The binding site on this target, an anti-sigma factor antagonist from Pseudomonadota, posed a mixed chemical problem. Its largely helical surface set leucines and phenylalanines beside small polar residues and charged side chains, several of them arginines. An antibody Fv had to cover the nonpolar parts while finding partners for the polar groups it buried. All structures and binding effects described here were computed, and none was measured.

Target sequence: MMQVDVRDDAGIVLIEPTGDIDGKTAPDFQDQVLVRVQPGARIVLNLARVPFMSSAGLRSMLLIYREAKSRGAKVVLAQVNKDIRGSMSATGFLSFFVVCDSVQDGMREAGG

Starting Fv, numbered sequentially along each chain: VH: EVKLQESGPSLVKPSQTLSLTCSVTGDSDPDSAWSWIRQFPGNRLEYMGFVYSSGRTYYNPSLKSRISITRDTSKNQYYLDLNSVTTEDTAVYYCANDGSAYWGQGTTVTVSS VL: DIELTQSPATLSVTPGNSVSISCRASQSLSDDSLGALLFWYQQKSHESPRLLIKYVDILESGIPSRFSGSGSGTDFTLSINSVETEDLAVYFCQQAEDFKFTFGGGTKLEIK

Structure prediction before any mutation:
């Protein structure tokens, strides 16, 4: 079971998973994020506490991207480590999301 | 825009090491992964491996004992070394980026005595 | 490794007609239609491959809308509606499960 902290900050939903996103945790991670992807939602997904993301995690991110696009929601990523960025780059995934270096920048991007 | 250019020898003798350079110009993500892909006579494509900005690599298991992919970020260059080549390594070699959205023009390498 | 088998190997078409190219995986790439890490490339004579479609059905920027992708599980399709003479090329599928990238053998599209 993966810990996912969620809070609302000025109309922006901040989602902070902790731990690896792999074949064991990706379904739970995905379900917890998707329930927040409401029409017009503004979401920052802070990956500061996510050391590793497998291809199963990328599938979950792809489903999150598709749902957000379908519902006119905006999902911004923050604090993505270099290994995860590399994996996203190798699969052409980075162009789907705006990636920010800080949660503060992510909040600004999601609010805009 | 990102532009990639492969360079290196066009002819290598069997048992030698094939060494290629990918030079990158334009705006590139410093945290990108950089890939090497080759195309054999008859069009078959083979993914060889990639390197992250951190230097971490992933290699195709069929090449793992012979391949090395490295980088020099100060020169914005990425390198392929393939050891102990045979005529079966004759191919066009490409570097690529962003899930292979950007490809170099390719460089033809013939392995022959 | 996951083997990708493309069919047909060669396809001849009159401009204006539509075609479909099949890519079959030796193992399921996803249990749902939207989670597969499957890509399509076009390669014209004497050129580098060009990415057409990411993640089954997402067109790469700048690719004409007459190209589309579909499929799930083991069976995936590239469709070209109203083929144009510039579409003369070899088409490849590629998968990225567990970052163990493999390509299909290619399908050559010829113009009658």
């Amino acid at each position: 079971m993966m810990q996912v902290d969620v809070r609302d900050d000025a109309g922006i939903v901040l989602i902070e998973p902790t731990g690896d996103i792999d074949g064991k945790t990706a379904p739970d991670f995905q379900d917890q994020v998707l329930v927040r992807v409401q029409p017009g939602a503004r979401i920052v997904l802070n990956l500061a506490r996510v050391p590793f993301m497998s291809s199963a995690g990328l599938r979950s991110m792809l489903l999150i991207y598709r749902e957000a696009k379908s519902r006119g929601a905006k999902v911004v990523l923050a604090q993505v480590n270099k290994d995860i960025r590399g994996s996203m780059s190798a699969t052409g995934f980075l162009s789907f999301f705006v990636v920010c270096d800080s949660v503060q920048d992510g909040m600004r991007e999601a609010g805009g | 825009e990102v532009k990639l250019q492969e360079s290196g020898p066009s002819l290598v003798k069997p048992s030698q090491t094939l060494s290629l350079t990918c030079s990158v110009t334009g705006d590139s993500d410093p945290d990108s992964a950089w890939s090497w892909i080759r195309q054999f006579p008859g069009n078959r494509l083979e993914y060889m491996g990639f390197v992250y900005s951190s230097g971490r690599t992933y290699y195709n298991p069929s090449l793992k004992s012979r391949i090395s992919i490295t980088r020099d970020t100060s020169k914005n260059q990425y390198y392929l070394d393939l050891n102990s080549v045979t005529t079966e390594d004759t191919a066009v070699y490409y570097c690529a980026n962003d899930g292979s959205a950007y490809w170099g023009q390719g460089t033809t390498v013939t392995v022959s005595s | 490794d996951i083997e990708l088998t493309q069919s047909p190997a060669t396809l001849s078409v009159t401009p204006g007609n539509s075609v479909s190219i099949s890519c079959r995986a030796s193992q399921s790439l996803s249990d749902d239609s939207l989670g597969a890490l499957l890509f399509w490339y076009q390669q014209k004579s004497h050129e580098s491959p060009r990415l057409l479609i990411k993640y089954v059905d997402i067109l790469e920027s700048g690719i004409p809308s007459r190209f589309s992708g579909s499929g799930s599980g083991t069976d995936f399709t590239l469709s070209i509606n109203s083929v144009e003479t510039e579409d003369l090329a070899v088409y490849f599928c590629q998968q990225a499960e567990d970052f163990k990238f493999t390509f299909g053998g290619g399908t050559k599209l010829e113009i009658k």

The first design carried heavy-chain A33K. Ala33, in CDR-H1, lay against target Ala90 and hydrogen-bonded through its backbone to Ser89. The modelled interface deteriorated sharply. Lysine kept that bond but touched Gly86 instead of Ala90, and light-chain Phe101 also lost Ala90. A long, charged side chain probably did not fit so close to the helix.

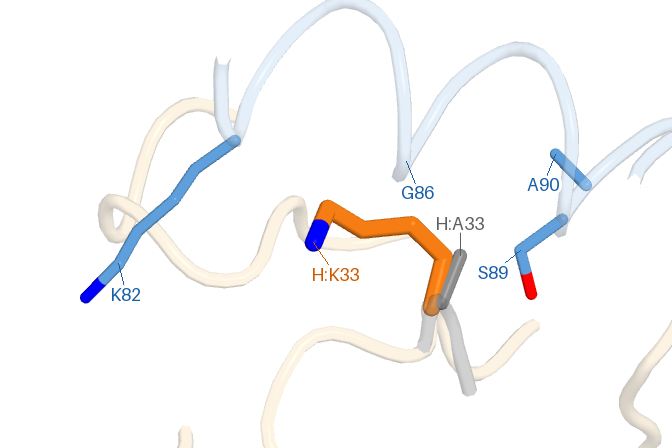
Heavy-chain A33K near target Gly86, Ser89 and Ala90, with the old side chain gray, the new one orange and target residues blue. These views use one predicted model apiece and draw its polar contacts as dashes; the discussion ignores those that don't recur across predictions.

Heavy-chain G99Y changed a CDR-H3 glycine whose backbone bonded to that of target Ser89. This design ranked lower than the start. Tyrosine preserved the bond and added contacts with Ala90, Thr91 and Gly92, so the cost may have come from crowding, or from straining a loop suited to glycine.

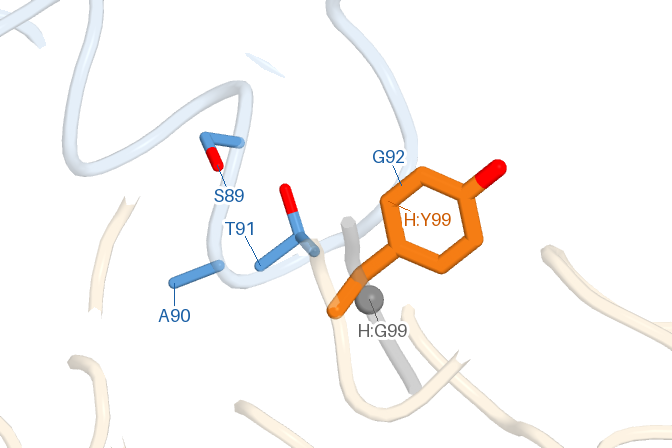
Heavy-chain G99Y beside target Ser89, Ala90, Thr91 and Gly92.

Next came heavy-chain N97V/G99Y, pairing that mutation with a change at Asn97, which only grazed target Ser89. The result was a predicted loss. Val97 made no lasting target contact, Tyr99 touched the same residues as before, and light-chain Lys54 settled against Gly92. Valine evidently did not rescue the tyrosine.

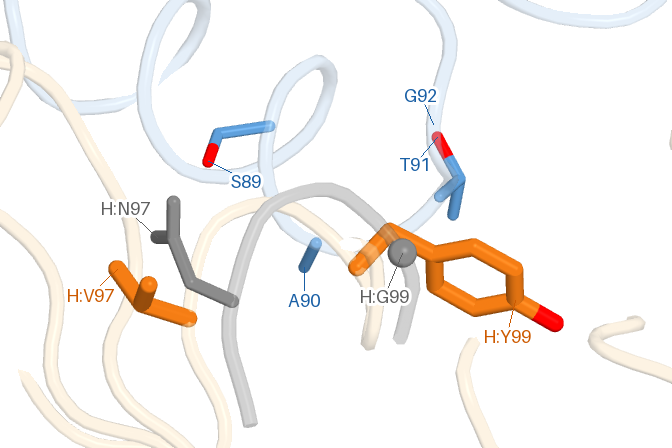
Heavy-chain N97V/G99Y with target residues Ser89 to Gly92.

Light-chain K54M altered a framework lysine that hydrogen-bonded to target Ser95 and the Gly92 backbone while resting on Phe96. It was predicted to be harmless but no help, and the start remained the running best. Methionine lay against Gly92 and Phe96, perhaps making up in nonpolar contact for the lost hydrogen bonds.

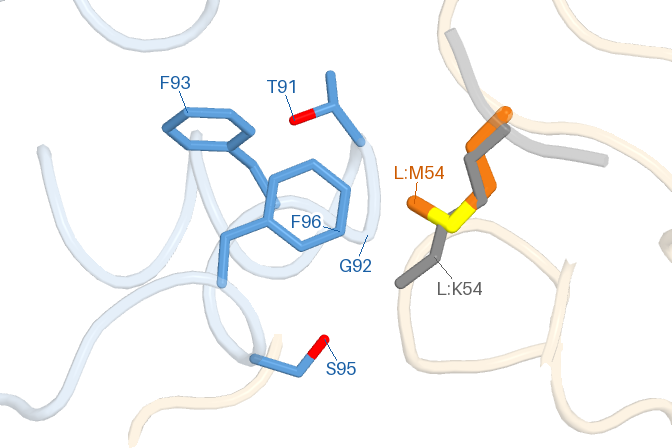
Light-chain K54M near target Gly92, Ser95 and Phe96.

In CDR-L1, light-chain L29F replaced a leucine that met target Arg59 through a backbone hydrogen bond. The ranking hardly moved, and leucine stayed. Phenylalanine kept the bond, which needs no particular side chain, and neighbouring Ser30 gained contact with Arg59.

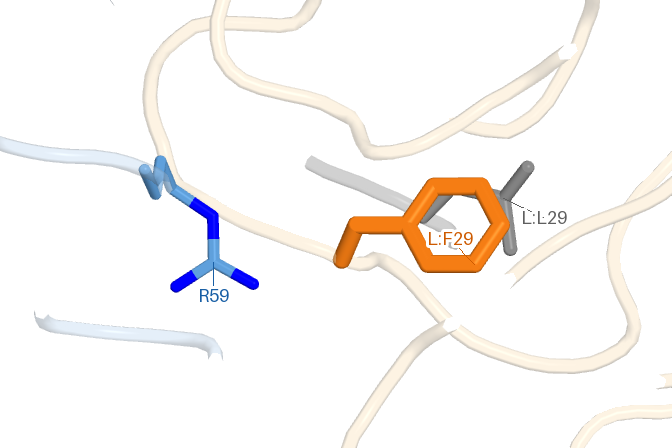
Light-chain L29F beside target Arg59.

Heavy-chain D31E lengthened a CDR-H1 aspartate that lay against target Arg85 and formed a salt bridge with it. The modelled interface was essentially unchanged, so aspartate was retained. Glutamate touched Lys82 and Arg85 without the bridge, suggesting that this particular ion pair was dispensable.

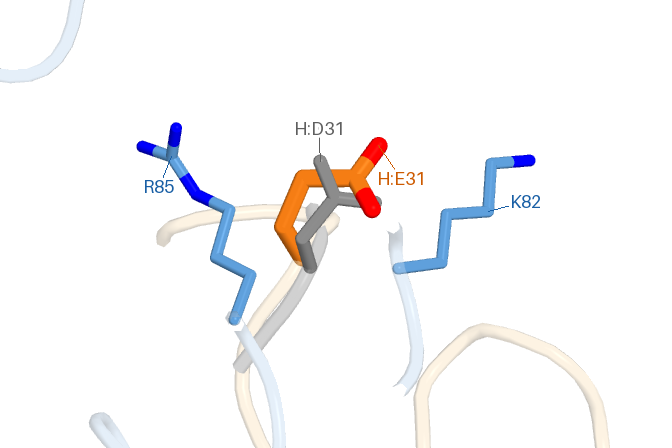
Heavy-chain D31E with target Lys82 and Arg85.

Light-chain L34G removed a CDR-L1 side chain that contacted target Leu63 and Arg66, at a position whose backbone also bonded to Arg66. The design ranked higher and became the running best. Gly34 itself had no steady target contact, but light-chain Asp31 now lay against Arg59 and formed a salt bridge with it. Glycine's flexibility may have let the loop rearrange to bring these charges together.

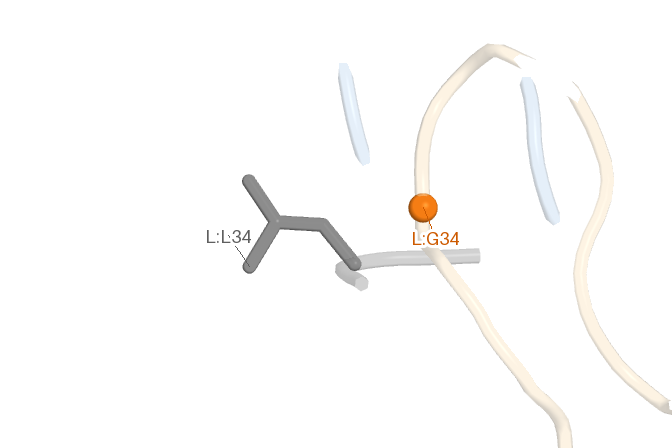
Light-chain L34G, with the old binder laid onto the new pose and no target residue close enough to be drawn.

On this background, heavy-chain G99Y again replaced the glycine bonded to the target Ser89 backbone. The predicted loss was large. Tyrosine kept the bond, but its ring touched only Gly92. Its poor showing in every setting suggested that the position had little tolerance for such bulk.

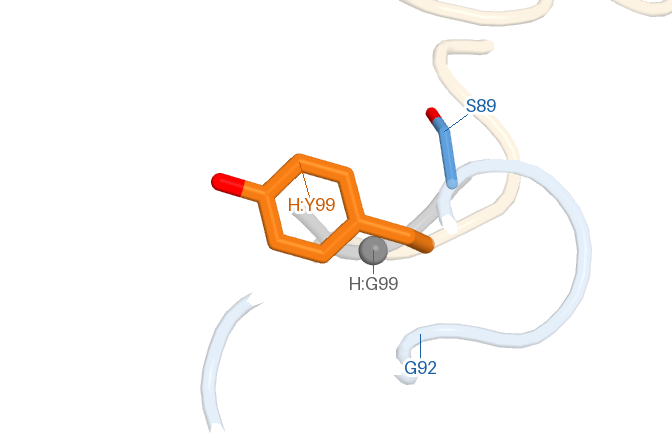
Heavy-chain G99Y with target Ser89 and Gly92.

Heavy-chain Y52W/R56L changed CDR-H2. Tyr52 touched target Asp83, Gly86 and Ser87 and hydrogen-bonded to Ser87, while Arg56 formed a salt bridge with Asp83. The pair ranked level with the running best and was not kept. Tryptophan spread over Lys82, Arg85, Gly86 and Ser89 and bonded to the Lys82 backbone, while leucine merely touched Asp83. Heavy-chain Asp29 and Asp31 lost contacts with Arg85, and Ser54 lost its bond to Asp83, so gains and losses may have cancelled.

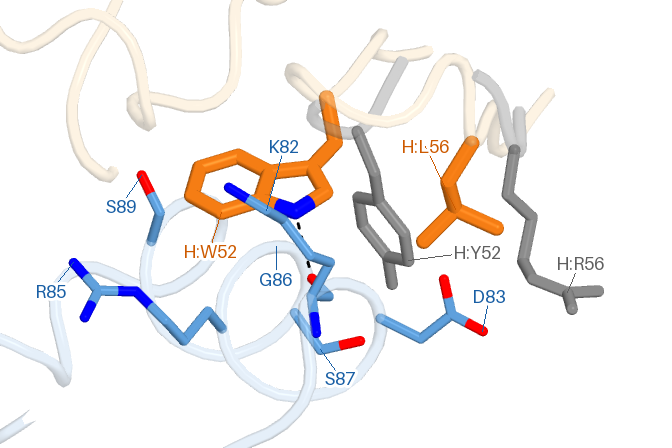
Heavy-chain Y52W/R56L near target Lys82, Asp83, Arg85, Gly86 and Ser89.

Heavy-chain Y52T put a smaller residue in place of the same tyrosine, which spanned target Asp83, Gly86 and Ser87. The modelled interface improved, making this the running best. Threonine stayed against Gly86 and hydrogen-bonded to Asp83. Its short reach apparently placed a hydroxyl well for the carboxylate, something neither aromatic residue had done.

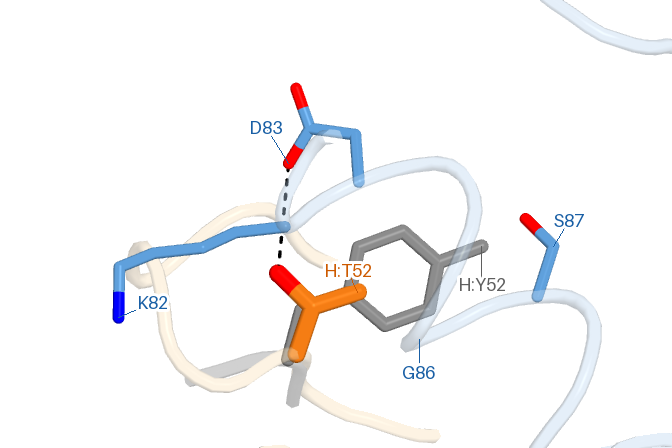
Heavy-chain Y52T beside target Asp83, Gly86 and Ser87.

The following design combined heavy-chain S53T with light-chain Y55K. Ser53 only brushed target Lys82. Tyr55, in CDR-L2, nestled among Leu62, Thr91, Phe93 and Phe96, hydrogen-bonding to Thr91's side chain and backbone and, through its own backbone, to Arg66. The combination ranked far lower. Thr53 had no steady contact. Lys55 still reached the hydrophobic residues and bonded to the Thr91 and Gly92 backbones, but lost the Thr91 side chain, and light-chain Lys54 lost its bond to Gly92. Burying a charge there was a plausible cause, though the mutations were not separated.

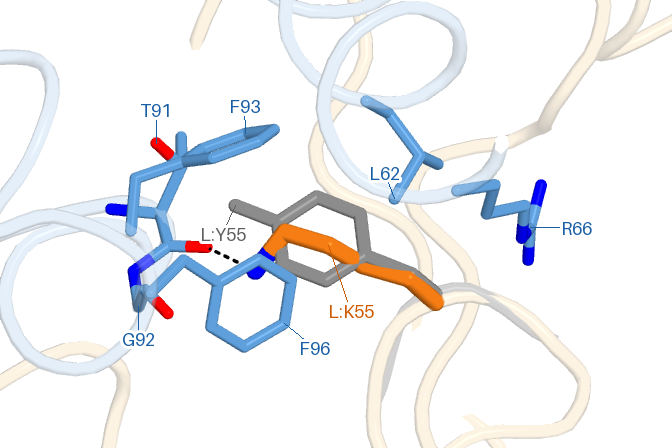
Light-chain Y55K among target Leu62, Arg66, Thr91, Gly92, Phe93 and Phe96.

Heavy-chain R56K was then joined with light-chain L37I. By now Arg56 touched target Asp83 without a salt bridge, and Leu37, in CDR-L1, made only marginal contact with Ser55 and Leu58. A predicted gain made this the running best. Lysine still touched Asp83, while isoleucine settled against Ser55 and Arg59. The backbones of light-chain Asp32 and Gly34 gained bonds to Gln30 and Arg59, respectively. Heavy-chain Phe50 reached Ser87, although heavy-chain Asp31 lost its bridge to Arg85. Better seating of CDR-L1 could explain the gain, but neither mutation could be credited alone.

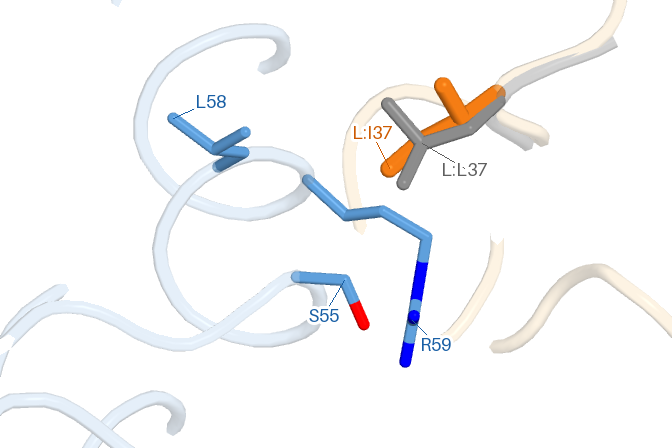
Light-chain L37I with target Ser55, Leu58 and Arg59.

Light-chain D98R reversed the charge of a CDR-L3 aspartate that bonded to target Ser55 through both side chain and backbone. It was predicted to be harmful. Arginine kept only the backbone bond, and light-chain Asp32 lost Gln30, although heavy-chain Asp31 regained its Arg85 bridge. A short hydrogen-bond acceptor probably suited Ser55 better, particularly with the target's positive Arg59 in the same region.

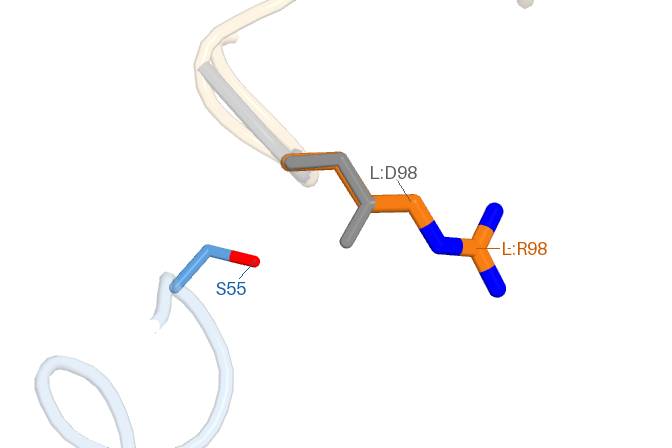
Light-chain D98R beside target Ser55.

Light-chain Y55I returned to the tyrosine that bonded to target Thr91 amid Leu62, Phe93 and Phe96. This mutation was expected to hurt badly. Isoleucine kept those hydrophobic neighbours and the backbone bond to Arg66 but lost Thr91 entirely, and light-chain Ser33 and Gly34 lost Arg59. Both replacements for Tyr55 had given up the Thr91 side chain, suggesting that the ring and its hydroxyl were needed together.

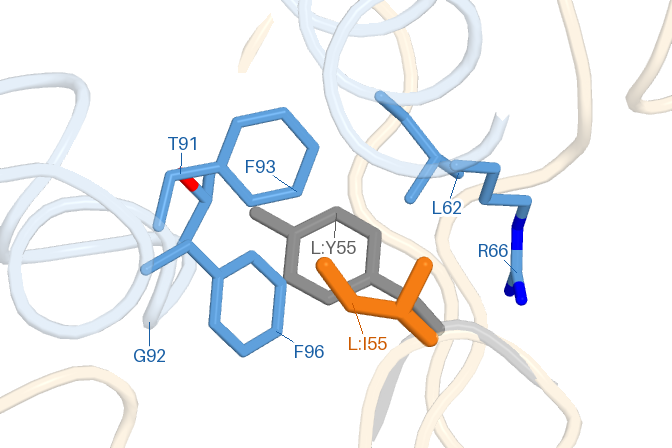
Light-chain Y55I among target Leu62, Thr91, Phe93 and Phe96.

Another design joined heavy-chain Y58K with light-chain I37L. Tyr58, in CDR-H2, scarcely reached target Phe52, while Ile37 lay against Ser55 and Arg59. The modelled interface deteriorated. Lys58 found no steady partner, and Leu37 kept only Arg59. The backbone bonds from light-chain Asp32 and Gly34 to Gln30 and Arg59 vanished, as did heavy-chain Phe50's contact with Ser87, even as salt bridges formed to Asp83 and Arg85. This fitted a role for isoleucine in seating CDR-L1, though Y58K may have contributed.

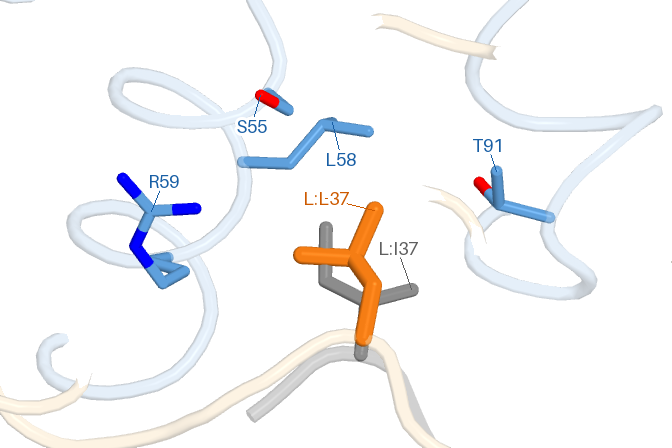
Light-chain I37L with target Ser55, Leu58, Arg59 and Thr91.

The best design overall therefore carried heavy-chain Y52T/R56K and light-chain L34G/L37I. It ranked far higher than the start, with a confidently predicted interface.

Final Fv: VH: EVKLQESGPSLVKPSQTLSLTCSVTGDSDPDSAWSWIRQFPGNRLEYMGFVTSSGKTYYNPSLKSRISITRDTSKNQYYLDLNSVTTEDTAVYYCANDGSAYWGQGTTVTVSS VL: DIELTQSPATLSVTPGNSVSISCRASQSLSDDSGGAILFWYQQKSHESPRLLIKYVDILESGIPSRFSGSGSGTDFTLSINSVETEDLAVYFCQQAEDFKFTFGGGTKLEIK

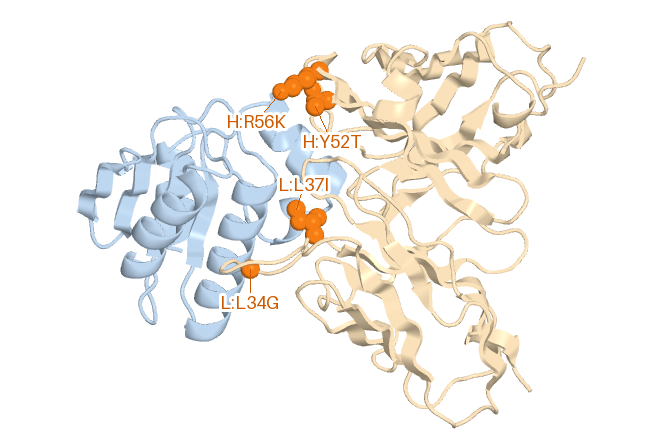
The whole final complex, with the target pale blue, the binder pale orange and side chains that differ from the start shown as orange spheres.

The predictions favored a binder that met the target's Leu62, Thr91, Phe93 and Phe96 patch with an aromatic ring bearing a hydroxyl, light-chain Tyr55. Light-chain Phe39, Phe99 and Phe101 also surrounded Thr91, though they were never varied. Along the target helix from Asp83 to Ala90, small heavy-chain residues were preferred: Ala33 and Gly99 bonding to Ser89, and Thr52 offering a hydroxyl to Asp83. Around target Ser55, Arg59 and Arg66, the favored light chain supplied acidic residues (Asp31, Asp57, Glu97 and Asp98), a flexible Gly34 and, less certainly, a branched Ile37.

The predictions argued against lysine at heavy-chain 33, tyrosine at heavy-chain 99, arginine at light-chain 98 and giving up light-chain Tyr55. The substitutions tried at light-chain 29 and 54 and heavy-chain 31 mattered little. Extra contacts or salt bridges did not reliably bring a predicted gain, and a smaller side chain sometimes did.